# Shaping an antibody against a clan AA aspartic protease

The target was a clan AA aspartic protease, or possibly one domain of it, from the PVC group of bacteria. The site lay mostly along its β-strands, and the binder was an antibody Fv. Every structure and binding effect described here was predicted by computation, not measured.

Target sequence: MIWGVVNARREAVVTLHLRGPDGAEISVDAVVDSGFSGSLTLPAATVTTLGLTRQSGGSAIFADGSSHSFDIFAAEVEWDGNWRTILVSAVGTETLMGMGLLVGHELRIEVVPGGEVEINPLP

Starting Fv: VH: EVKLVESGGGLVKPGGSLKLSCAASGFLFEFNHMSWVRQTPEKRLEWVVSIRPSGDEDYLDSVKGRFTVSRDNARNILYLQMTSLRSEDTAMYFCARILPIGSSGYGAMDVWGAGTSVTVSS VL: DVLMTQTPLSLPVSLGDQASISCRSSQTLQRRKGRNFLDWFLQKPGQSPKLLIYKASERFSGVPDRFSGSGSGTDFTLKISRVEAEDLGVYYCFQNRPLQGTFGGGTKLEIK

In silico complex, binder last:
Amino acid sequence: MIWGVVNARREAVVTLHLRGPDGAEISVDAVVDSGFSGSLTLPAATVTTLGLTRQSGGSAIFADGSSHSFDIFAAEVEWDGNWRTILVSAVGTETLMGMGLLVGHELRIEVVPGGEVEINPLP
Amino acid sequence: EVKLVESGGGLVKPGGSLKLSCAASGFLFEFNHMSWVRQTPEKRLEWVVSIRPSGDEDYLDSVKGRFTVSRDNARNILYLQMTSLRSEDTAMYFCARILPIGSSGYGAMDVWGAGTSVTVSS
Amino acid sequence: DVLMTQTPLSLPVSLGDQASISCRSSQTLQRRKGRNFLDWFLQKPGQSPKLLIYKASERFSGVPDRFSGSGSGTDFTLKISRVEAEDLGVYYCFQNRPLQGTFGGGTKLEIK
Repeated sequence: MIWGVVNARREAVVTLHLRGPDGAEISVDAVVDSGFSGSLTLPAATVTTLGLTRQSGGSAIFADGSSHSFDIFAAEVEWDGNWRTILVSAVGTETLMGMGLLVGHELRIEVVPGGEVEINPLP
Repeated sequence: EVKLVESGGGLVKPGGSLKLSCAASGFLFEFNHMSWVRQTPEKRLEWVVSIRPSGDEDYLDSVKGRFTVSRDNARNILYLQMTSLRSEDTAMYFCARILPIGSSGYGAMDVWGAGTSVTVSS
Repeated sequence: DVLMTQTPLSLPVSLGDQASISCRSSQTLQRRKGRNFLDWFLQKPGQSPKLLIYKASERFSGVPDRFSGSGSGTDFTLKISRVEAEDLGVYYCFQNRPLQGTFGGGTKLEIK
């Protein structure tokens, strides 16, 4: 089970534990974004701090019609008590967790400031 | 070695201002939730304020509008700007790191500094 | 606001005694799935507080196994099975619900 909190801006925020290939570990606050189909986005500075290894490139057209190129990296995330390898998009200035990371889980949000966020495995 | 060192305390008159600093070392400061906790002369502990890496701030109600937390991630310094000081703000002020505990949504104050003393007296 | 009440205020002991410290909250600290948002701290003379127990019953890294936490909801207990000299000081419980936390008033563990 994974837990988070709703902040004053009514964002569902989950603290994720990340690990790079050289053993650097950090905790990041990730905003849950059910409109994002990938696993995780990270700012480029965070990718550098973790020493992540570039896997590929990509580009996306954002809702405003703008096009952005970005790099894709591999990282480990602590998920349900285990380290799990995921793909990370180095795009934007925020840390967003998407539906790709939530696969096989139920997401529950009490949408008030200080409300609980709960991510449970499905049976 | 994780280390927190507070400074900037002193004697000030009621209505005055002070700015406290907390120098952090031995960890990636910019990725950590940080807090200020104070201890009154009666040895009562009060959580005062916290600030997340995102800049989200949470304050004790009695200090809202008078105290402002901030952080300088380039210099690894946590600040507490105190204004409109009152005698009840007299305390030892500690800087503490809030360590996230696994995936539990739980953070605990695992490392504290030695504190800096603030006395508000006429 | 969550009011935290500790008893006793002072607990005189002899070295080797068992000690038991109570903490009660004005509201439940139990969240979904049985999680209890209560921590215990020890402040030794001349030192800053140190974390002993988190989530009511989990010993923090390096804390001796003579310390144990128990309880749920509104009633919590810290036990020390055999008090040693380095255990003397003031114990604080802390409710650790999101956004704002509250300390108890403290319990001084001291030699008879």

Numbering runs sequentially along each chain. H: and L: mark the antibody's heavy and light chains, and unprefixed residues belong to the target.

At the start, the heavy chain formed salt bridges with Asp29 and Arg9, and H:Phe31 rested against Ile26, Thr46 and Thr49. CDR-H3 reached Trp3, Thr15 and His17, while the basic CDR-L1 loop faced Trp3, Glu116 and Glu118. A script chose the replacements, and each candidate was compared with its parent, the best design up to then.

## CDR-H2 and the Asp29 strand

H:P53I, in CDR-H2, improved predicted binding. The proline had only grazed Asp29, whereas isoleucine lay along Ser27, Val28 and Asp29. Next door, H:Ser54 gained hydrogen bonds to Asp29 through both backbone and side chain. A branched hydrophobic residue probably covered the strand better, and removing proline may have let the loop settle. This candidate became the parent.

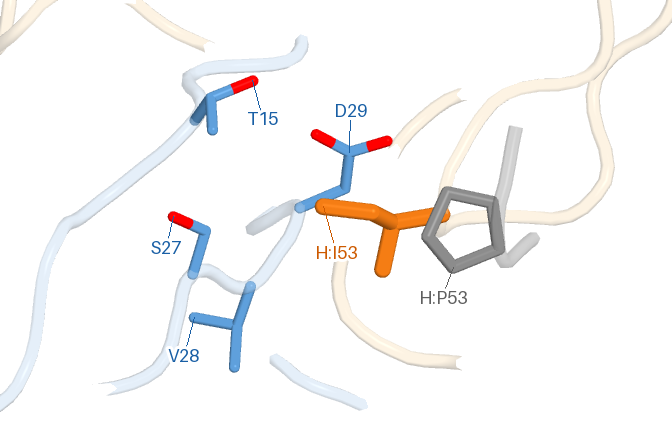
H:P53I beside Ser27, Val28 and Asp29, with the old side chain gray, the new one orange and target residues blue. Dashes in these pictures mark polar contacts in a single prediction; the text follows the consensus of the predictions, so the two can differ.

Combining H:I53Y with L:R31Y and L:K33N in CDR-L1 gave a large predicted loss. H:Tyr53 hydrogen-bonded to the Asp29 backbone but left Ser27, and H:Ser54 lost its hold on Asp29. The neutral light-chain residues gave up salt bridges to Glu116 and Glu118, although L:Tyr31 found the Gly114 backbone. Either chain could have been responsible.

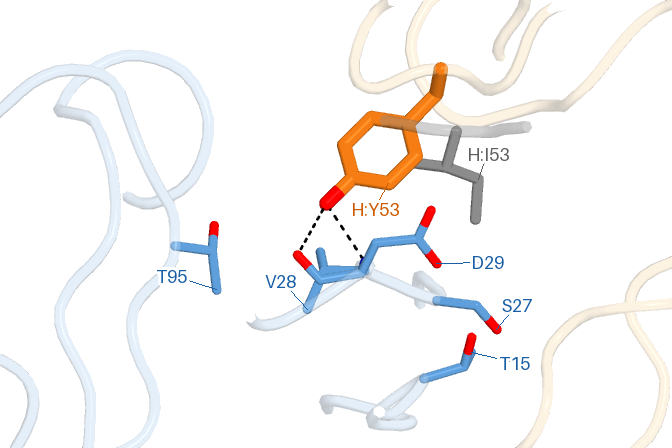
H:I53Y shown with Thr15, Ser27, Val28 and Asp29.

With H:R52N alone, computed binding went down sharply. In the parent this CDR-H2 arginine only brushed Val5 and Asp29. Asparagine made a hydrogen bond to Asp29, while H:Ser54 sat less snugly against that residue. The contacts hardly explain so large a drop, but a positive charge near the aspartate may have mattered.

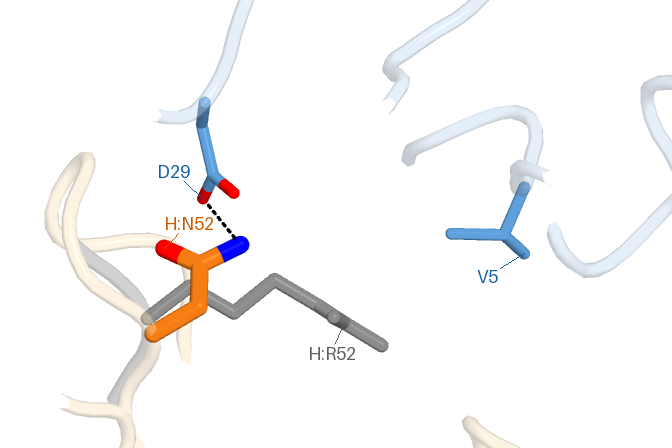
H:R52N near Val5 and Asp29.

## Across the six loops

H:I101S and H:S103P in CDR-H3, together with L:R32Y in CDR-L1, made a much poorer predicted binder. H:Ser101 lost the isoleucine's slight contact with His17. Proline has no backbone NH or hydroxyl, and H:Pro103 touched Trp3 without the serine's hydrogen bonds to Trp3 and Glu78. L:Tyr32 hydrogen-bonded to Arg108 and Glu110 and removed a close pairing of positive charges, but surrendered the Glu118 salt bridge. The three effects could not be separated.

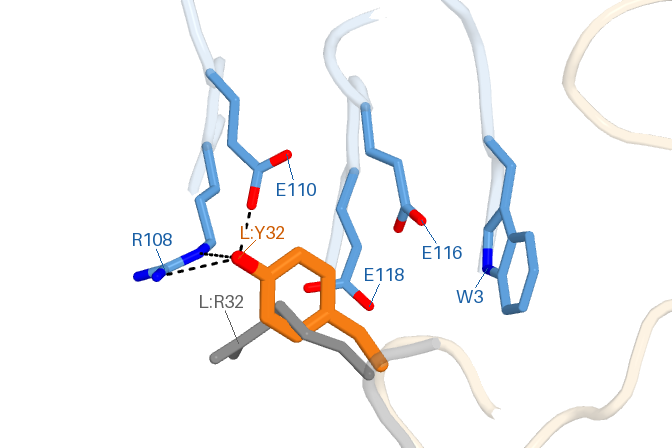
L:R32Y among Trp3, Arg108, Glu110, Glu116 and Glu118.

The combination of H:I53Y, H:G105Y in CDR-H3 and L:L99Y in CDR-L3 was predicted to be strongly deleterious. H:Tyr105 added contact with Gly4 and Val5, but L:Tyr99 abandoned the leucine's place against Pro113 and Gly114. Once more, H:Tyr53 left Ser27 and H:Ser54 lost its bonds to Asp29. The repetition suggests that the bulky ring displaced CDR-H2, though it was never tested alone.

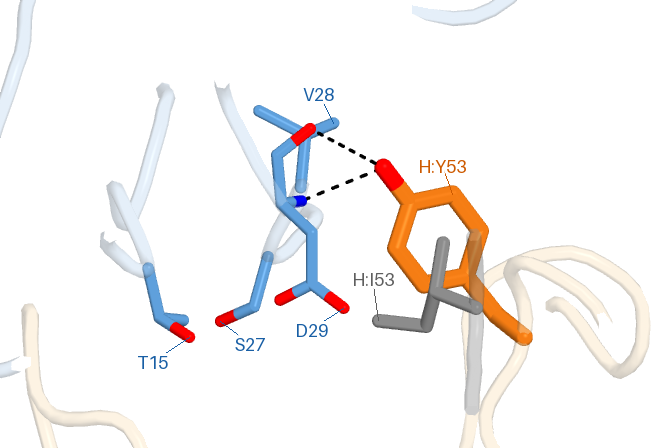
H:I53Y against the strand carrying Ser27, Val28 and Asp29.

Predicted binding was greatly reduced by H:F31V in CDR-H1, made with H:I53R and L:L99K. The model could not place this antibody reliably, so its contacts are unknown. Shrinking the phenylalanine and putting charges in place of isoleucine and leucine plausibly weakened three nonpolar contacts at once.

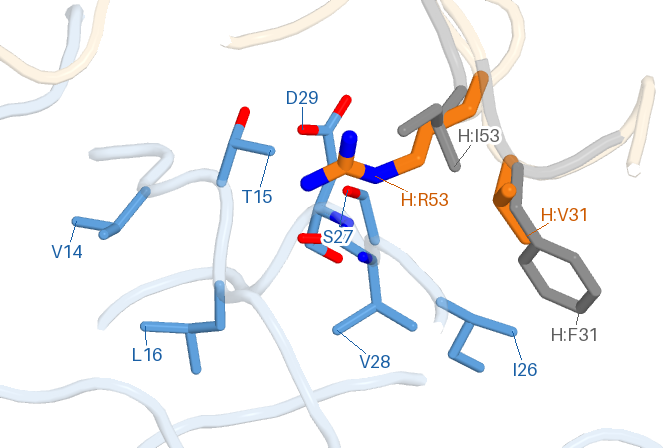
H:F31V and H:I53R laid onto the parent's pose, near Ile26, Ser27, Val28 and Asp29.

H:S54T added just a methyl group to CDR-H2, yet brought a large predicted loss. Threonine still touched Asp29 but made neither of the serine's hydrogen bonds. Its branching probably prevented the close approach those bonds required.

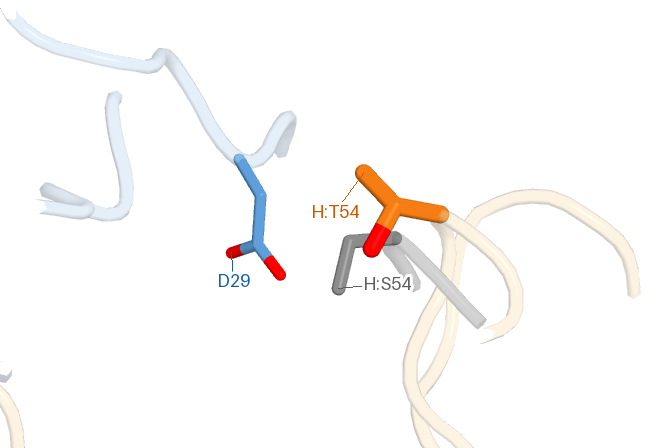
H:S54T next to Asp29.

## The light-chain loops

Computed binding went down with L:R31H in CDR-L1. Histidine touched Met1 and hydrogen-bonded to both Glu116 and Glu118, but the arginine's salt bridge to Glu116 was gone. On this acidic patch, a mostly neutral ring apparently could not substitute for a long, charged side chain.

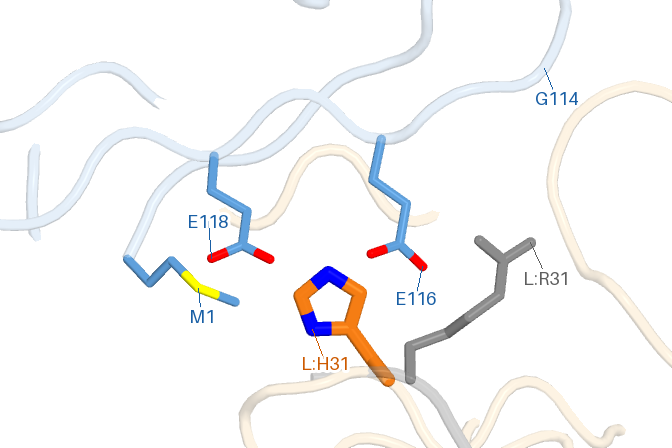
L:R31H with Met1, Gly114, Glu116 and Glu118.

L:G101Y, in CDR-L3, produced a predicted gain and was carried forward. Neither glycine nor tyrosine made lasting contact with the target, so the contacts offer no explanation. The tyrosine may have steadied the loop from within the antibody.

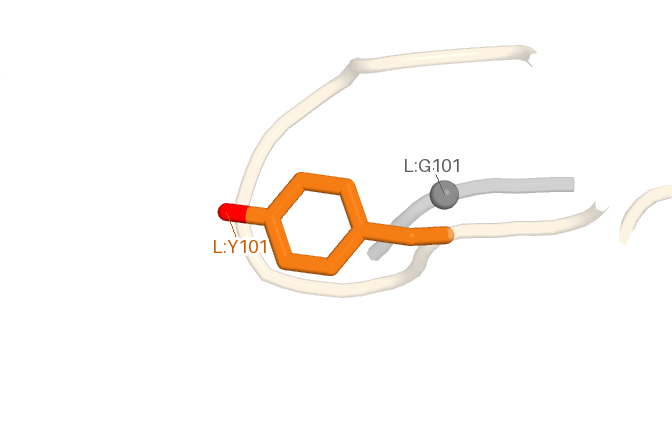
L:G101Y, with no target residue close enough to be drawn.

## CDR-H3 at Thr15 and His17

H:P100I reduced predicted binding. Isoleucine kept the proline's contacts with Thr15 and His17 and added a backbone hydrogen bond to His17. However, H:Ser103 moved from Ile2 and Trp3 toward Glu78 and Gly81, and L:Arg31 lost a hydrogen bond to Gly114. The rigid proline may have held CDR-H3 in a favorable shape.

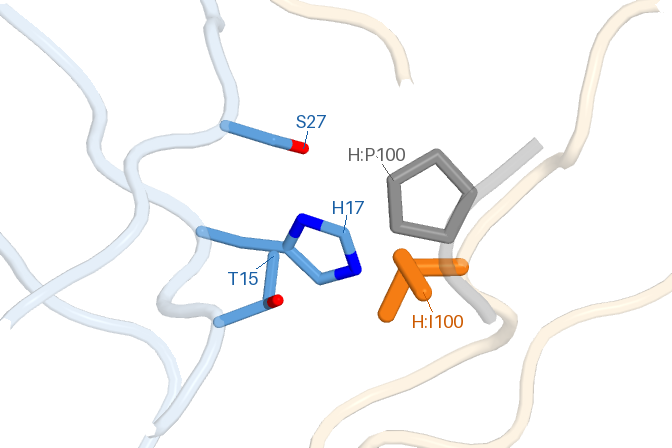
H:P100I beside Thr15, His17 and Ser27.

Pairing H:P100I with H:N32Y in CDR-H1 and H:L99T in CDR-H3 also yielded a poorer predicted binder. Neither added position engaged the target before or after. H:Ile100 behaved as it had alone, and H:Ser103 again left Ile2 and Trp3, so the companions did not make up for losing the proline.

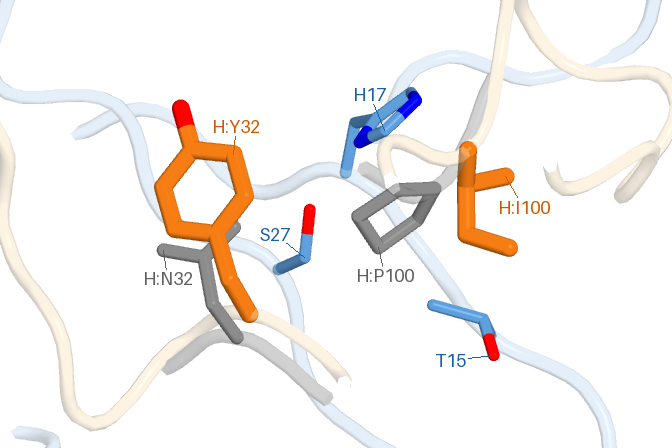
H:P100I and H:N32Y, shown with Thr15, His17 and Ser27.

## Around Trp3 and the charged residues

H:D56N in CDR-H2, with L:R32L and L:R35K in CDR-L1, led to a large predicted loss. No trustworthy binding arrangement emerged. In the parent, these residues had formed salt bridges with Arg9, Glu118 and Glu116, respectively. Neutralizing the first two may have removed anchors on both chains, although the lysine could also have contributed.

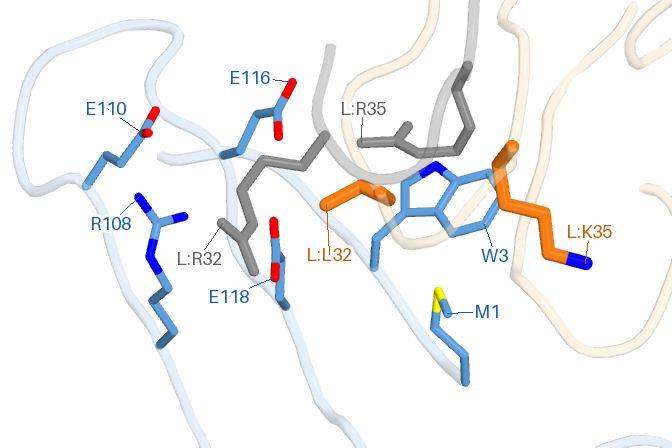
L:R32L and L:R35K near Trp3, Arg108, Glu116 and Glu118.

H:A108I in CDR-H3, with L:K33D and L:R35I in CDR-L1, was predicted to be beneficial, and all three were kept. L:Asp33 retained only the lysine's contact with Met1, and neither L:Ile35 nor H:Ile108 engaged the target. Salt bridges from the replaced residues to Glu118 and Glu116 vanished, as did CDR-H3 backbone bonds to Trp3 and His17. In exchange, H:His33 hydrogen-bonded to Thr15, the H:Ile53 backbone bonded to Asp29, and H:Pro100 reached Ser27. The heavy chain may have seated better, but no single replacement can be credited.

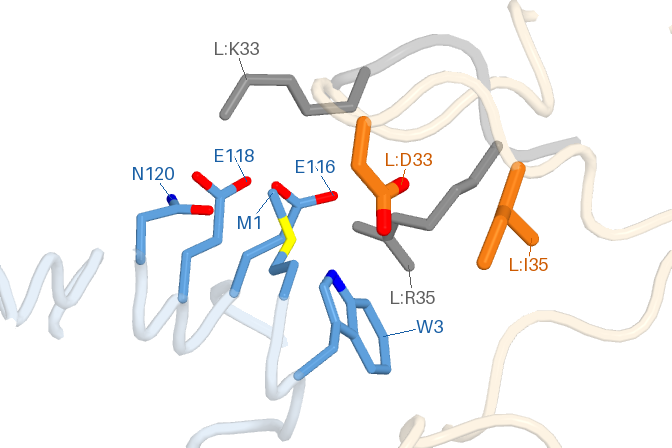
L:K33D and L:R35I with Met1, Trp3, Glu116 and Glu118.

After L:F37Y in CDR-L1, computed binding fell steeply. The phenylalanine had rested against Trp3, and tyrosine lost that contact. H:His33 also let go of Thr15, and H:Ile53 of Asp29, despite a restored bond from H:Gly102 to His17. The extra hydroxyl probably fitted poorly and shifted the whole antibody.

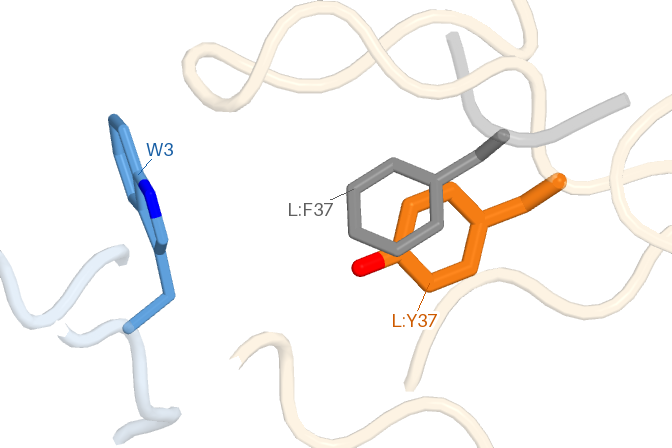
L:F37Y beside Trp3.

## What this target wants

The best design carried H:P53I, H:A108I, L:K33D, L:R35I and L:G101Y. It was a far better predicted binder than the starting Fv, with a confidently modelled interface.

Final sequence: VH: EVKLVESGGGLVKPGGSLKLSCAASGFLFEFNHMSWVRQTPEKRLEWVVSIRISGDEDYLDSVKGRFTVSRDNARNILYLQMTSLRSEDTAMYFCARILPIGSSGYGIMDVWGAGTSVTVSS VL: DVLMTQTPLSLPVSLGDQASISCRSSQTLQRRDGINFLDWFLQKPGQSPKLLIYKASERFSGVPDRFSGSGSGTDFTLKISRVEAEDLGVYYCFQNRPLQYTFGGGTKLEIK

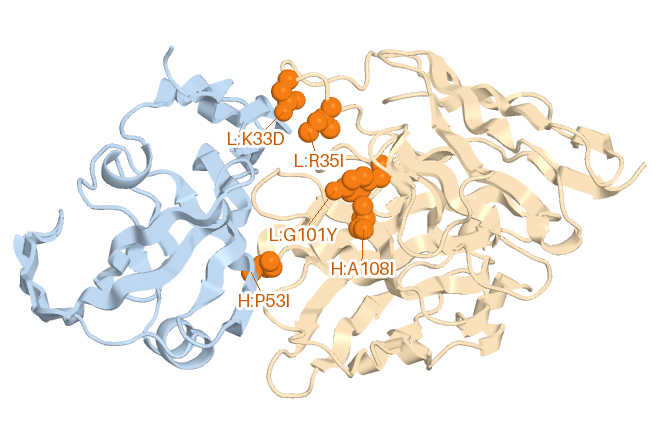
The final complex, with the target pale blue, the binder pale orange and side chains that differ from the start as orange spheres.

The predictions favor a close fit around Asp29: a positive H:Arg52, which formed a salt bridge to it in the final model, a branched hydrophobic H:Ile53 along the strand, and a small hydrogen-bonding H:Ser54. They also favor rigid H:Pro100 by Thr15, the nonpolar ring of L:Phe37 against Trp3, arginine over histidine at L:31, and tyrosine over glycine at L:101, away from the target.

Other supports were changed only in groups, so their roles are less certain: aromatic H:Phe31 by Ile26, acidic H:Asp56 by Arg9, polar H:Ser103 by Glu78, basic L:Arg32 by Glu118 and hydrophobic L:Leu99 by Gly114. Positive charges at L:33 and L:35 appeared dispensable in the final combination, where L:Arg97 paired with Glu116.

The models argue against neutralizing H:52, adding a branch at H:54 or a hydroxyl at L:37, and probably against tyrosine at H:53. A new local hydrogen bond was a poor guide to predicted binding, so each replacement is best judged by what happens across the whole interface.